# Substitutions in a minibinder against an Acidianus HEPN domain-containing protein

The target is a HEPN domain-containing protein from Acidianus.

Target sequence: MMDKFLEFLEASIEEFNKGRYRVSCLLCQVSAELLIRSIFDERGLKQPIVPSHDIRTLLGKLNDESLYDLIKENRRELDVVSNCRKNSQYGEVKKEEAEECIKMVKLLLKELKNNDLFRKNYTI

Starting binder sequence: SAEVERRMRKVIEEMRELGLESLAKHAEILLKDAPHSPYALAMMVSFLNVAEKVVAEEEERRRRRRR

The two are predicted to dock like this:
Amino acid sequence: MMDKFLEFLEASIEEFNKGRYRVSCLLCQVSAELLIRSIFDERGLKQPIVPSHDIRTLLGKLNDESLYDLIKENRRELDVVSNCRKNSQYGEVKKEEAEECIKMVKLLLKELKNNDLFRKNYTI
Amino acid sequence: SAEVERRMRKVIEEMRELGLESLAKHAEILLKDAPHSPYALAMMVSFLNVAEKVVAEEEERRRRRRR
Repeated sequence: MMDKFLEFLEASIEEFNKGRYRVSCLLCQVSAELLIRSIFDERGLKQPIVPSHDIRTLLGKLNDESLYDLIKENRRELDVVSNCRKNSQYGEVKKEEAEECIKMVKLLLKELKNNDLFRKNYTI
Repeated sequence: SAEVERRMRKVIEEMRELGLESLAKHAEILLKDAPHSPYALAMMVSFLNVAEKVVAEEEERRRRRRR
């Protein structure tokens, strides 16, 4: 049950270590999207339609003030994640892009799991 | 849809024949989710696009080595 997004992230890292950066980037972006969308499900929110699978926009649609600094401080890195979905299909993927993608998704996992799962308490 | 599912199963089989086990495993996870979720279908389409590129690139590489 747990963590399709973890399975995809682990596979992304594995492919990265094998030098398969195109596959690594795809798996990584999918991991990030699955992670964020699982939060929509947990909160009972309707799954949004997000053009171009943009991770930054998807995060923003949670409308969660505790995430604003994460989004603002990591704008470029979140866009790297989104671009990995596009570039893996239609472009070139370099080692550095895949590496940055993995780093950012690991950070997302850390911040979202720790904060969001325990900060859904609405008692304030 | 039946056509996307058929394409994906063919691509998954080719990935396994080429030894691309991780990619095949994850394609299969997405295939199982697609009927239940609109975003999973979109992921599956993207995944299919990448998988077909990877399979084609691996087949070309194998042909070059055998020659």

All structures and binding changes here are predicted by a computational model, not measured.

## 1. Y39->E + V54->Y

Both positions lie on binder helix 3, where Y39 rests against target R37 and Q47, and V54 against target V23. Y39->E + V54->Y in the binder is expected to lower affinity for the target sharply, so the starting design remains the reference.

The model cannot place this variant reliably, leaving no contacts to explain the loss. Either the added negative charge at 39 or the bulky ring at 54 could be responsible.

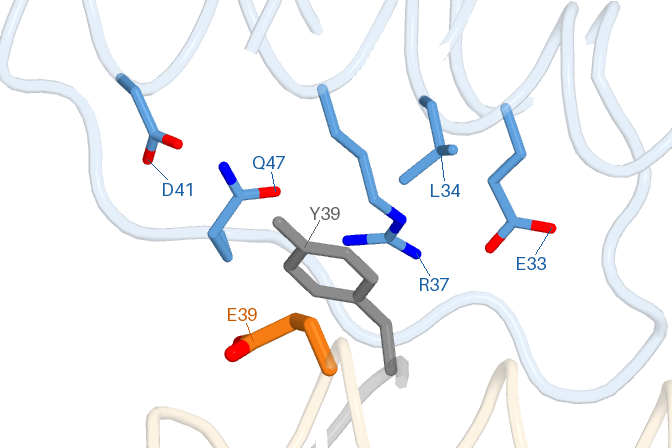
Binder Y39->E, with the old side chain in gray, the new one in orange, and target E33, L34, R37, D41 and Q47 in blue. Here and below, any dashes link polar atoms that lie close in one sampled model; the discussion ignores those that don't recur across predictions.

## 2. N49->D

Binder N49, on helix 3, hydrogen-bonds to target Q89 and Y90. Following N49->D, the modelled complex shows severely impaired binding, and the substitution is dropped.

D49 only grazes target R85 and Q89. Nearby, binder S46 trades its hydrogen bond to target Q89 for one to H53, and binder A42 loses its backbone bond to target R85. Aspartate is about the size of asparagine but lacks the amide hydrogen-bond donor, which probably unsettles this polar network.

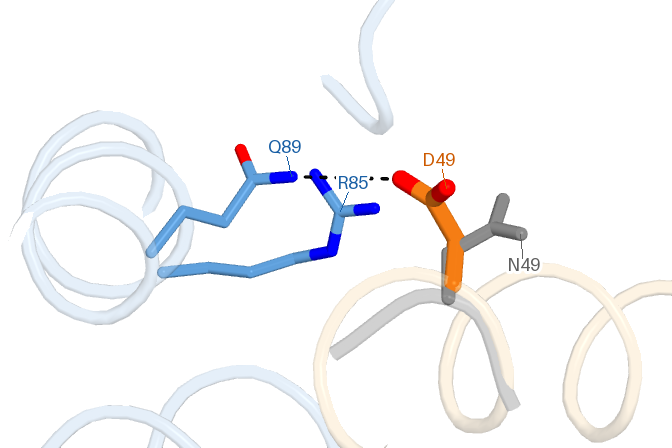
Binder N49->D near target R85 and Q89, with the old binder overlaid on the new pose.

## 3. H26->G + V50->I

On binder helix 2, H26 hydrogen-bonds to target E7 and lies against F8, A11 and L27. On helix 3, V50 touches target R22, L26, S88 and Q89. Predicted binding after H26->G + V50->I is better than that of the reference, and both substitutions carry forward.

G26 hardly reaches target F8, while I50 sits against target L26, R85 and Q89. Elsewhere, binder L20 now meets target R20, binder S22 hydrogen-bonds to target E14, and binder I29 reaches target E7. Removing the histidine may let helix 2 settle more comfortably, or isoleucine may fill its site better; the pair does not separate these effects.

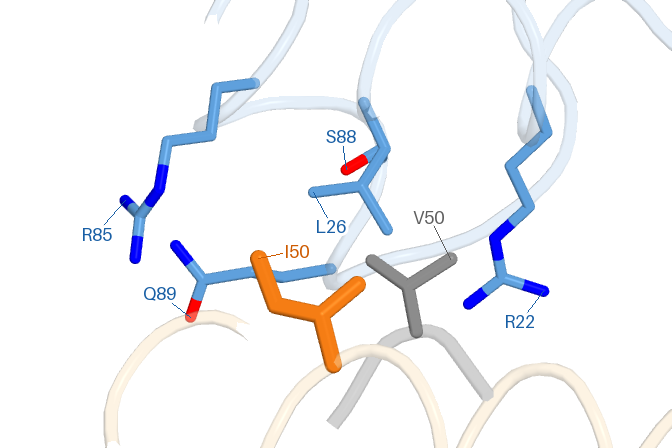
Binder V50->I among target R22, L26, R85, S88 and Q89.

## 4. M43->Q + V54->I

On helix 3 of the new reference, M43 contacts target V30, E33 and L34, and V54 leans on target R22. For M43->Q + V54->I, computed binding to the target is higher, and this variant becomes the reference.

Q43 hydrogen-bonds to target E33 and R85, I54 stays against target R22, and binder F47 picks up target L27. Glutamine can both donate and accept hydrogen bonds, which plausibly suits a site between an acid and an arginine. The larger side chain at 54 may also contribute, so neither substitution can take sole credit.

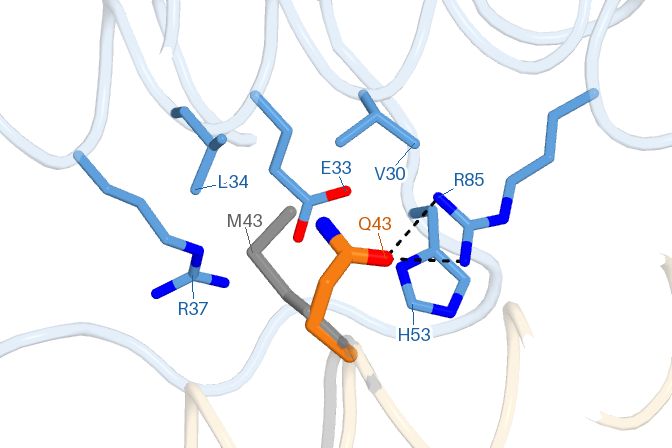
Binder M43->Q with target V30, E33, L34, R37, H53 and R85.

## 5. Q43->V + F47->Q

Binder Q43 links target E33 and R85, and one helical turn along, F47 covers target L26, L27 and V30. Q43->V + F47->Q is expected to weaken affinity greatly, so the reference stands.

V43 touches target V30 and E33 without the hydrogen bonds, and Q47 only skims target F8 and L26. Binder L20 and S22 also lose contacts. A polar amide is probably a poor replacement for an aromatic ring on this hydrophobic patch, though the change at 43 may add to the cost.

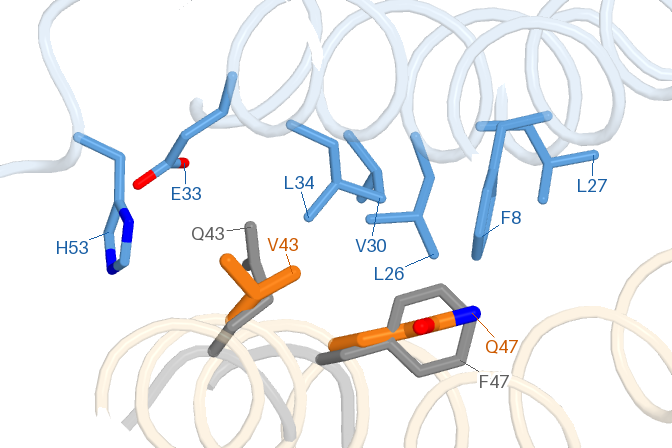
Binder F47->Q and Q43->V with target F8, L26, L27, V30, E33, L34 and H53.

## 6. L30->Y + R61->M

L30 on binder helix 2 sits against target F8, and R61 on helix 3 forms a salt bridge with target E92. Following L30->Y + R61->M, the complex shows much poorer predicted binding, and neither substitution is kept.

Y30 still meets target F8, but M61 has no lasting contact. Binder Y39 gains hydrogen bonds to target E33 and R37, while binder Q43 loses its bond to target R85. Crowding by the larger tyrosine and loss of the salt bridge are both possible causes.

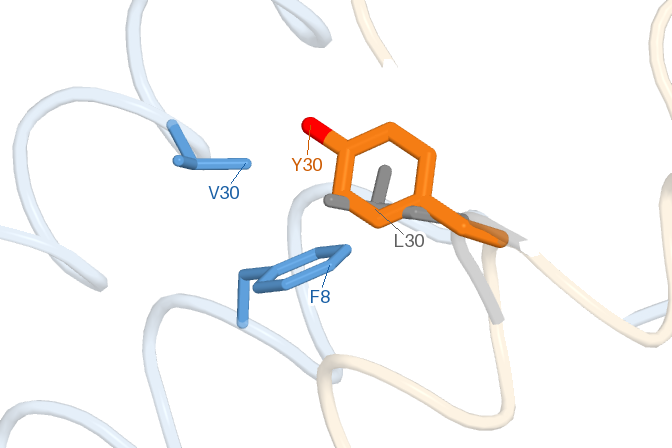
Binder L30->Y beside target F8 and V30.

## 7. Y39->S + R61->H

In the reference, binder Y39 lies against target Q47 and hydrogen-bonds to its backbone, while binder R61 pairs with target E92. Modelled binding after Y39->S + R61->H is about on par with that of the reference, which is retained.

S39 still touches target Q47, H61 finds no steady partner, and binder F47 slips off target L27. Apparently neither the ring at 39 nor the salt bridge at 61 is essential. That makes L30->Y the likelier cause of the loss in variant 6.

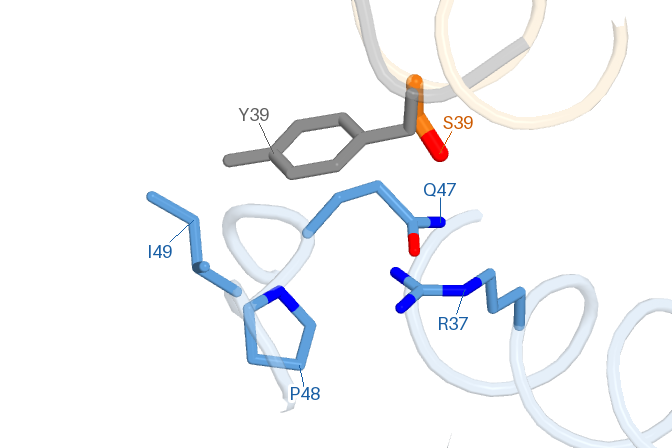
Binder Y39->S near target R37, Q47, P48 and I49.

## 8. L20->Q + I29->F

L20, in the binder loop before helix 2, rests on target R20. Binder I29, on that helix, fits against target K4, E7 and F8. For L20->Q + I29->F, predicted binding is far lower, and the pair is discarded.

Q20 makes only glancing contact with target R20 and V23, and F29 keeps target K4 and F8 but loses E7. The rigid ring may fit less well than branched isoleucine, and the loop may also miss its leucine packing.

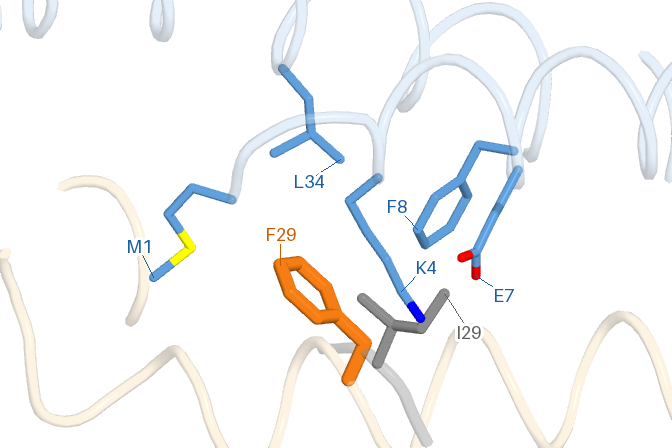
Binder I29->F with target M1, K4, E7, F8 and L34.

## 9. S22->I + Q43->Y

S22, early in binder helix 2, touches target A11 and hydrogen-bonds to E14 and E15. Binder Q43 bonds to target E33 and R85. S22->I + Q43->Y is expected to reduce affinity steeply, so the reference is unchanged.

No dependable pose emerges, so any explanation rests on chemistry alone. Isoleucine has no hydroxyl to offer the glutamates, and tyrosine may be too large for the site that glutamine occupies.

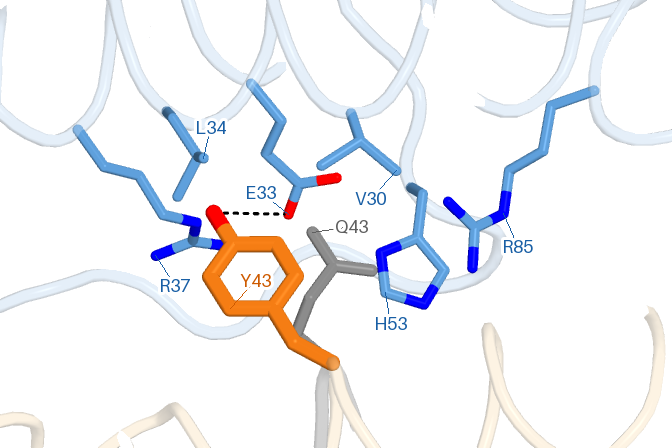
Binder Q43->Y with target V30, E33, L34, R37, H53 and R85.

## 10. Y39->L

Binder Y39, which contacts target Q47 and bonds to its backbone, now changes alone. Following Y39->L, the modelled complex shows essentially unchanged binding, and the reference keeps its tyrosine.

L39 lies against target R37 and Q47. Together with the serine result, this suggests that position 39 accepts uncharged side chains of quite different sizes. The bond from binder Q43 to target R85 disappears here too, so its loss alone is unlikely to explain variant 6.

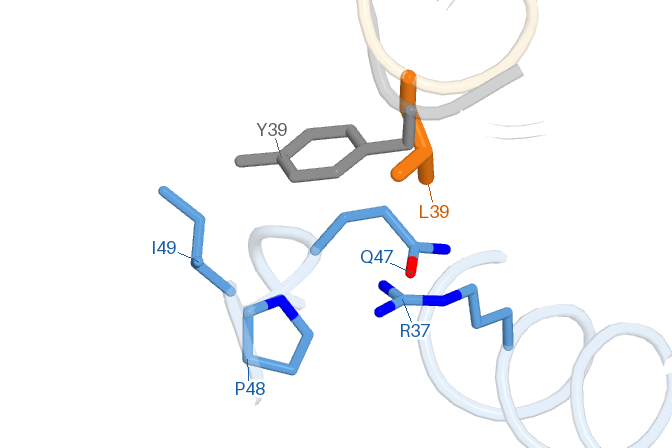
Binder Y39->L near target R37, Q47, P48 and I49.

## 11. L23->N + I29->F

On binder helix 2, L23 touches target V23, and I29 touches target K4, E7 and F8. Computed binding after L23->N + I29->F is much worse than that of the reference, so both are set aside.

The model finds no trustworthy placement from which to read contacts. I29->F is shared with variant 8, which makes it a suspect. However, both variants also replace a contacting leucine with a polar residue, and that could account for the losses too.

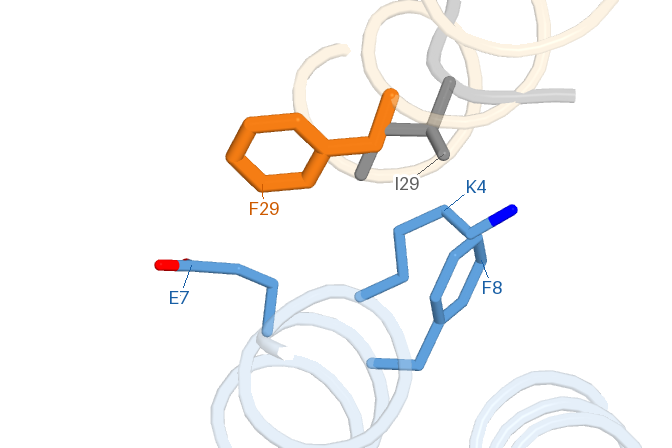
Binder I29->F with target K4, E7 and F8.

## 12. D33->E + I54->L

D33 on binder helix 2 forms a salt bridge with target K4, and I54 on helix 3 leans on target R22. For D33->E + I54->L, predicted binding is much lower, and the reference stays.

Both new residues keep those interactions. Binder F47 loses target L27, but that also happens in variant 7 at no evident cost, so the contacts do not explain this result. Even conservative substitutions can carry a large predicted penalty.

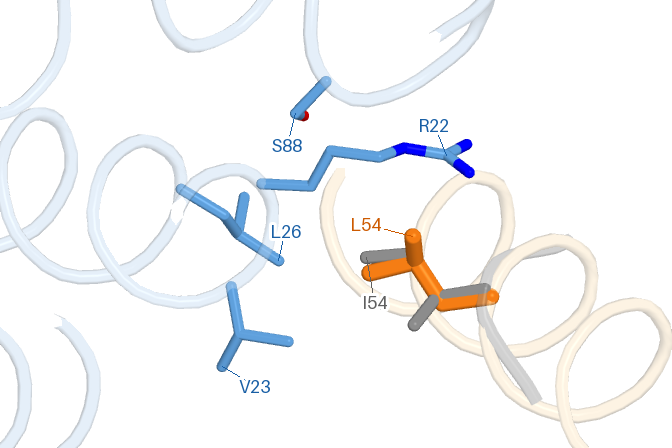
Binder I54->L among target R22, V23, L26 and S88.

## 13. I29->K

Binder I29 presents a branched hydrocarbon to target K4, E7 and F8. I29->K in the binder is expected to lower affinity by a wide margin, and it is not adopted.

K29 forms a salt bridge with target E7 and still touches F8, but no longer K4. Binder S22 loses target A11, and binder F47 loses target L27. This single substitution shows that position 29 matters in the model. Compact nonpolar packing is probably worth more here than the new ion pair, and the positive charge may also be unwelcome near target K4.

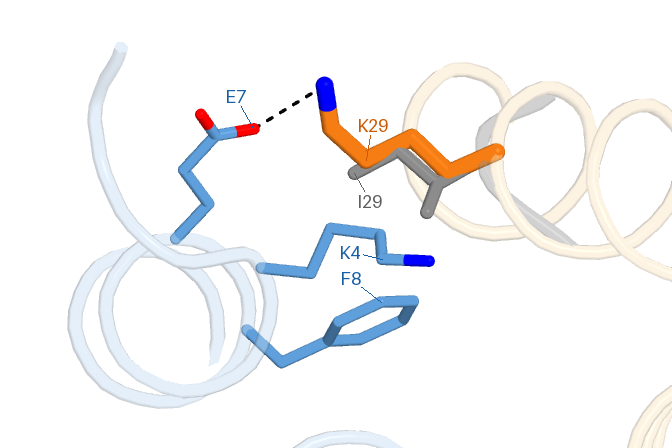
Binder I29->K with target K4, E7 and F8.

## 14. I29->N + F47->V

Binder I29 sits on target K4, E7 and F8, while binder F47 spans target L26, L27 and V30. Following I29->N + F47->V, the predicted complex shows heavily impaired binding, and neither is carried forward.

N29 touches target K4 and hydrogen-bonds to E7 but leaves F8. V47 scarcely reaches target V30, and binder I54 comes away from target R22. Valine is nonpolar but probably too short to cover the patch. As in variant 5, though, the change at 47 comes with another substitution, so its share is uncertain.

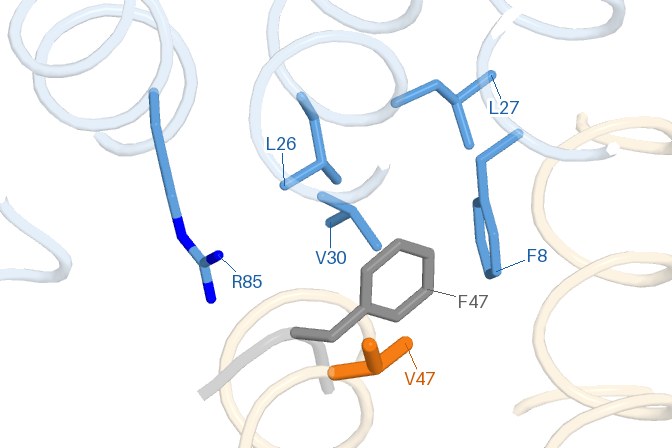
Binder F47->V with target F8, L26, L27, V30 and R85.

## 15. S22->G + A40->G

Binder S22 touches target A11 and bonds to E14 and E15, whereas binder A40, on helix 3, has no consistent target contact. Expected binding after S22->G + A40->G is roughly level with that of the reference, which stays in place.

G22 makes a backbone hydrogen bond to target E15, and binder G19 gains one to target R20. These may compensate for the missing serine hydroxyl. If position 22 contributes to the loss in variant 9, the bulk of isoleucine is therefore a plausible reason.

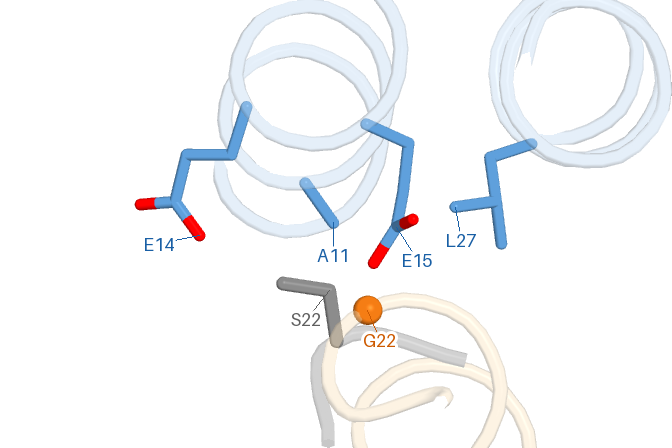
Binder S22->G near target A11, E14, E15 and L27.

## 16. L23->F

Binder L23, on helix 2, rests against target V23. For L23->F, modelled binding to the target is higher, and this variant becomes the reference.

F23 keeps target V23 and extends to L26, while binder S22 gives up its hydrogen bond to target E15. With no other substitution present, the gain belongs to the phenylalanine. Its ring likely covers more of the hydrophobic surface that binder F47 and I50 already contact.

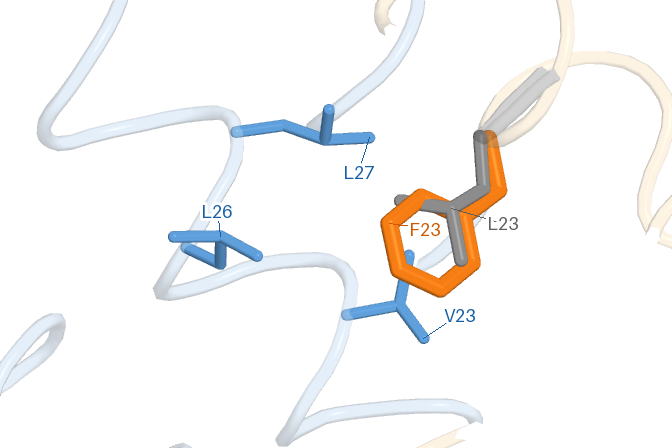
Binder L23->F with target V23, L26 and L27.

## The final design and what this target wants

The best design is variant 16, which carries L23->F + H26->G + M43->Q + V50->I + V54->I. It is predicted to bind far better than the starting design, and its interface is modelled with confidence.

Final binder sequence: SAEVERRMRKVIEEMRELGLESFAKGAEILLKDAPHSPYALAQMVSFLNIAEKIVAEEEERRRRRRR

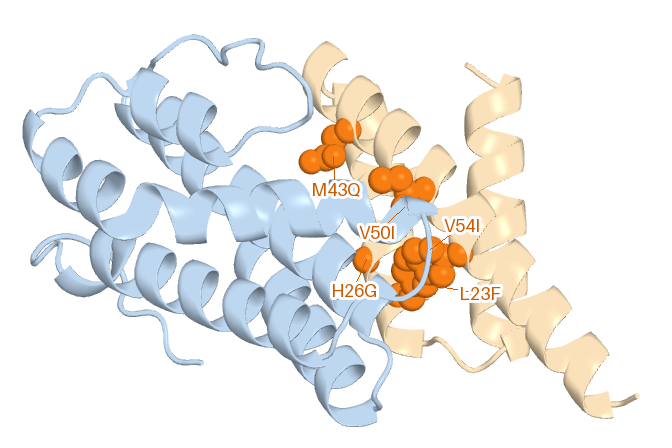
The whole final complex, with the target in pale blue, the binder in pale orange, and side chains that differ from the start as orange spheres.

The predictions favor a well-fitted hydrophobic center. Aromatic binder F23 and F47, together with I50, cover target V23, L26, L27 and V30, while aliphatic binder I29 and L30 meet target F8. Single substitutions support the choices at 23 and 29. The evidence for L30, F47, I50, the small G26, and I54 against target R22 comes only from paired changes.

Around that center, the predictions favor neutral amides on the binder: N49 over aspartate and, less certainly, Q43 facing target R85. Binder D33 and E57 retain salt bridges to target K4 and R22, although their charges are never removed to test them. Binder positions 22, 39 and 61 look more forgiving, accepting glycine at 22, serine or leucine at 39, and histidine at 61.

The clearest things to avoid, by these predictions, are lysine at binder position 29 and aspartate at 49. Paired variants also caution against polar residues at 20 and 23, small or polar residues at 47, large rings at 29, 30, 43 and 54, and even the mild-looking D33->E + I54->L. Across the hydrophobic center, the model favors keeping close nonpolar packing over trading it for a new hydrogen bond or salt bridge.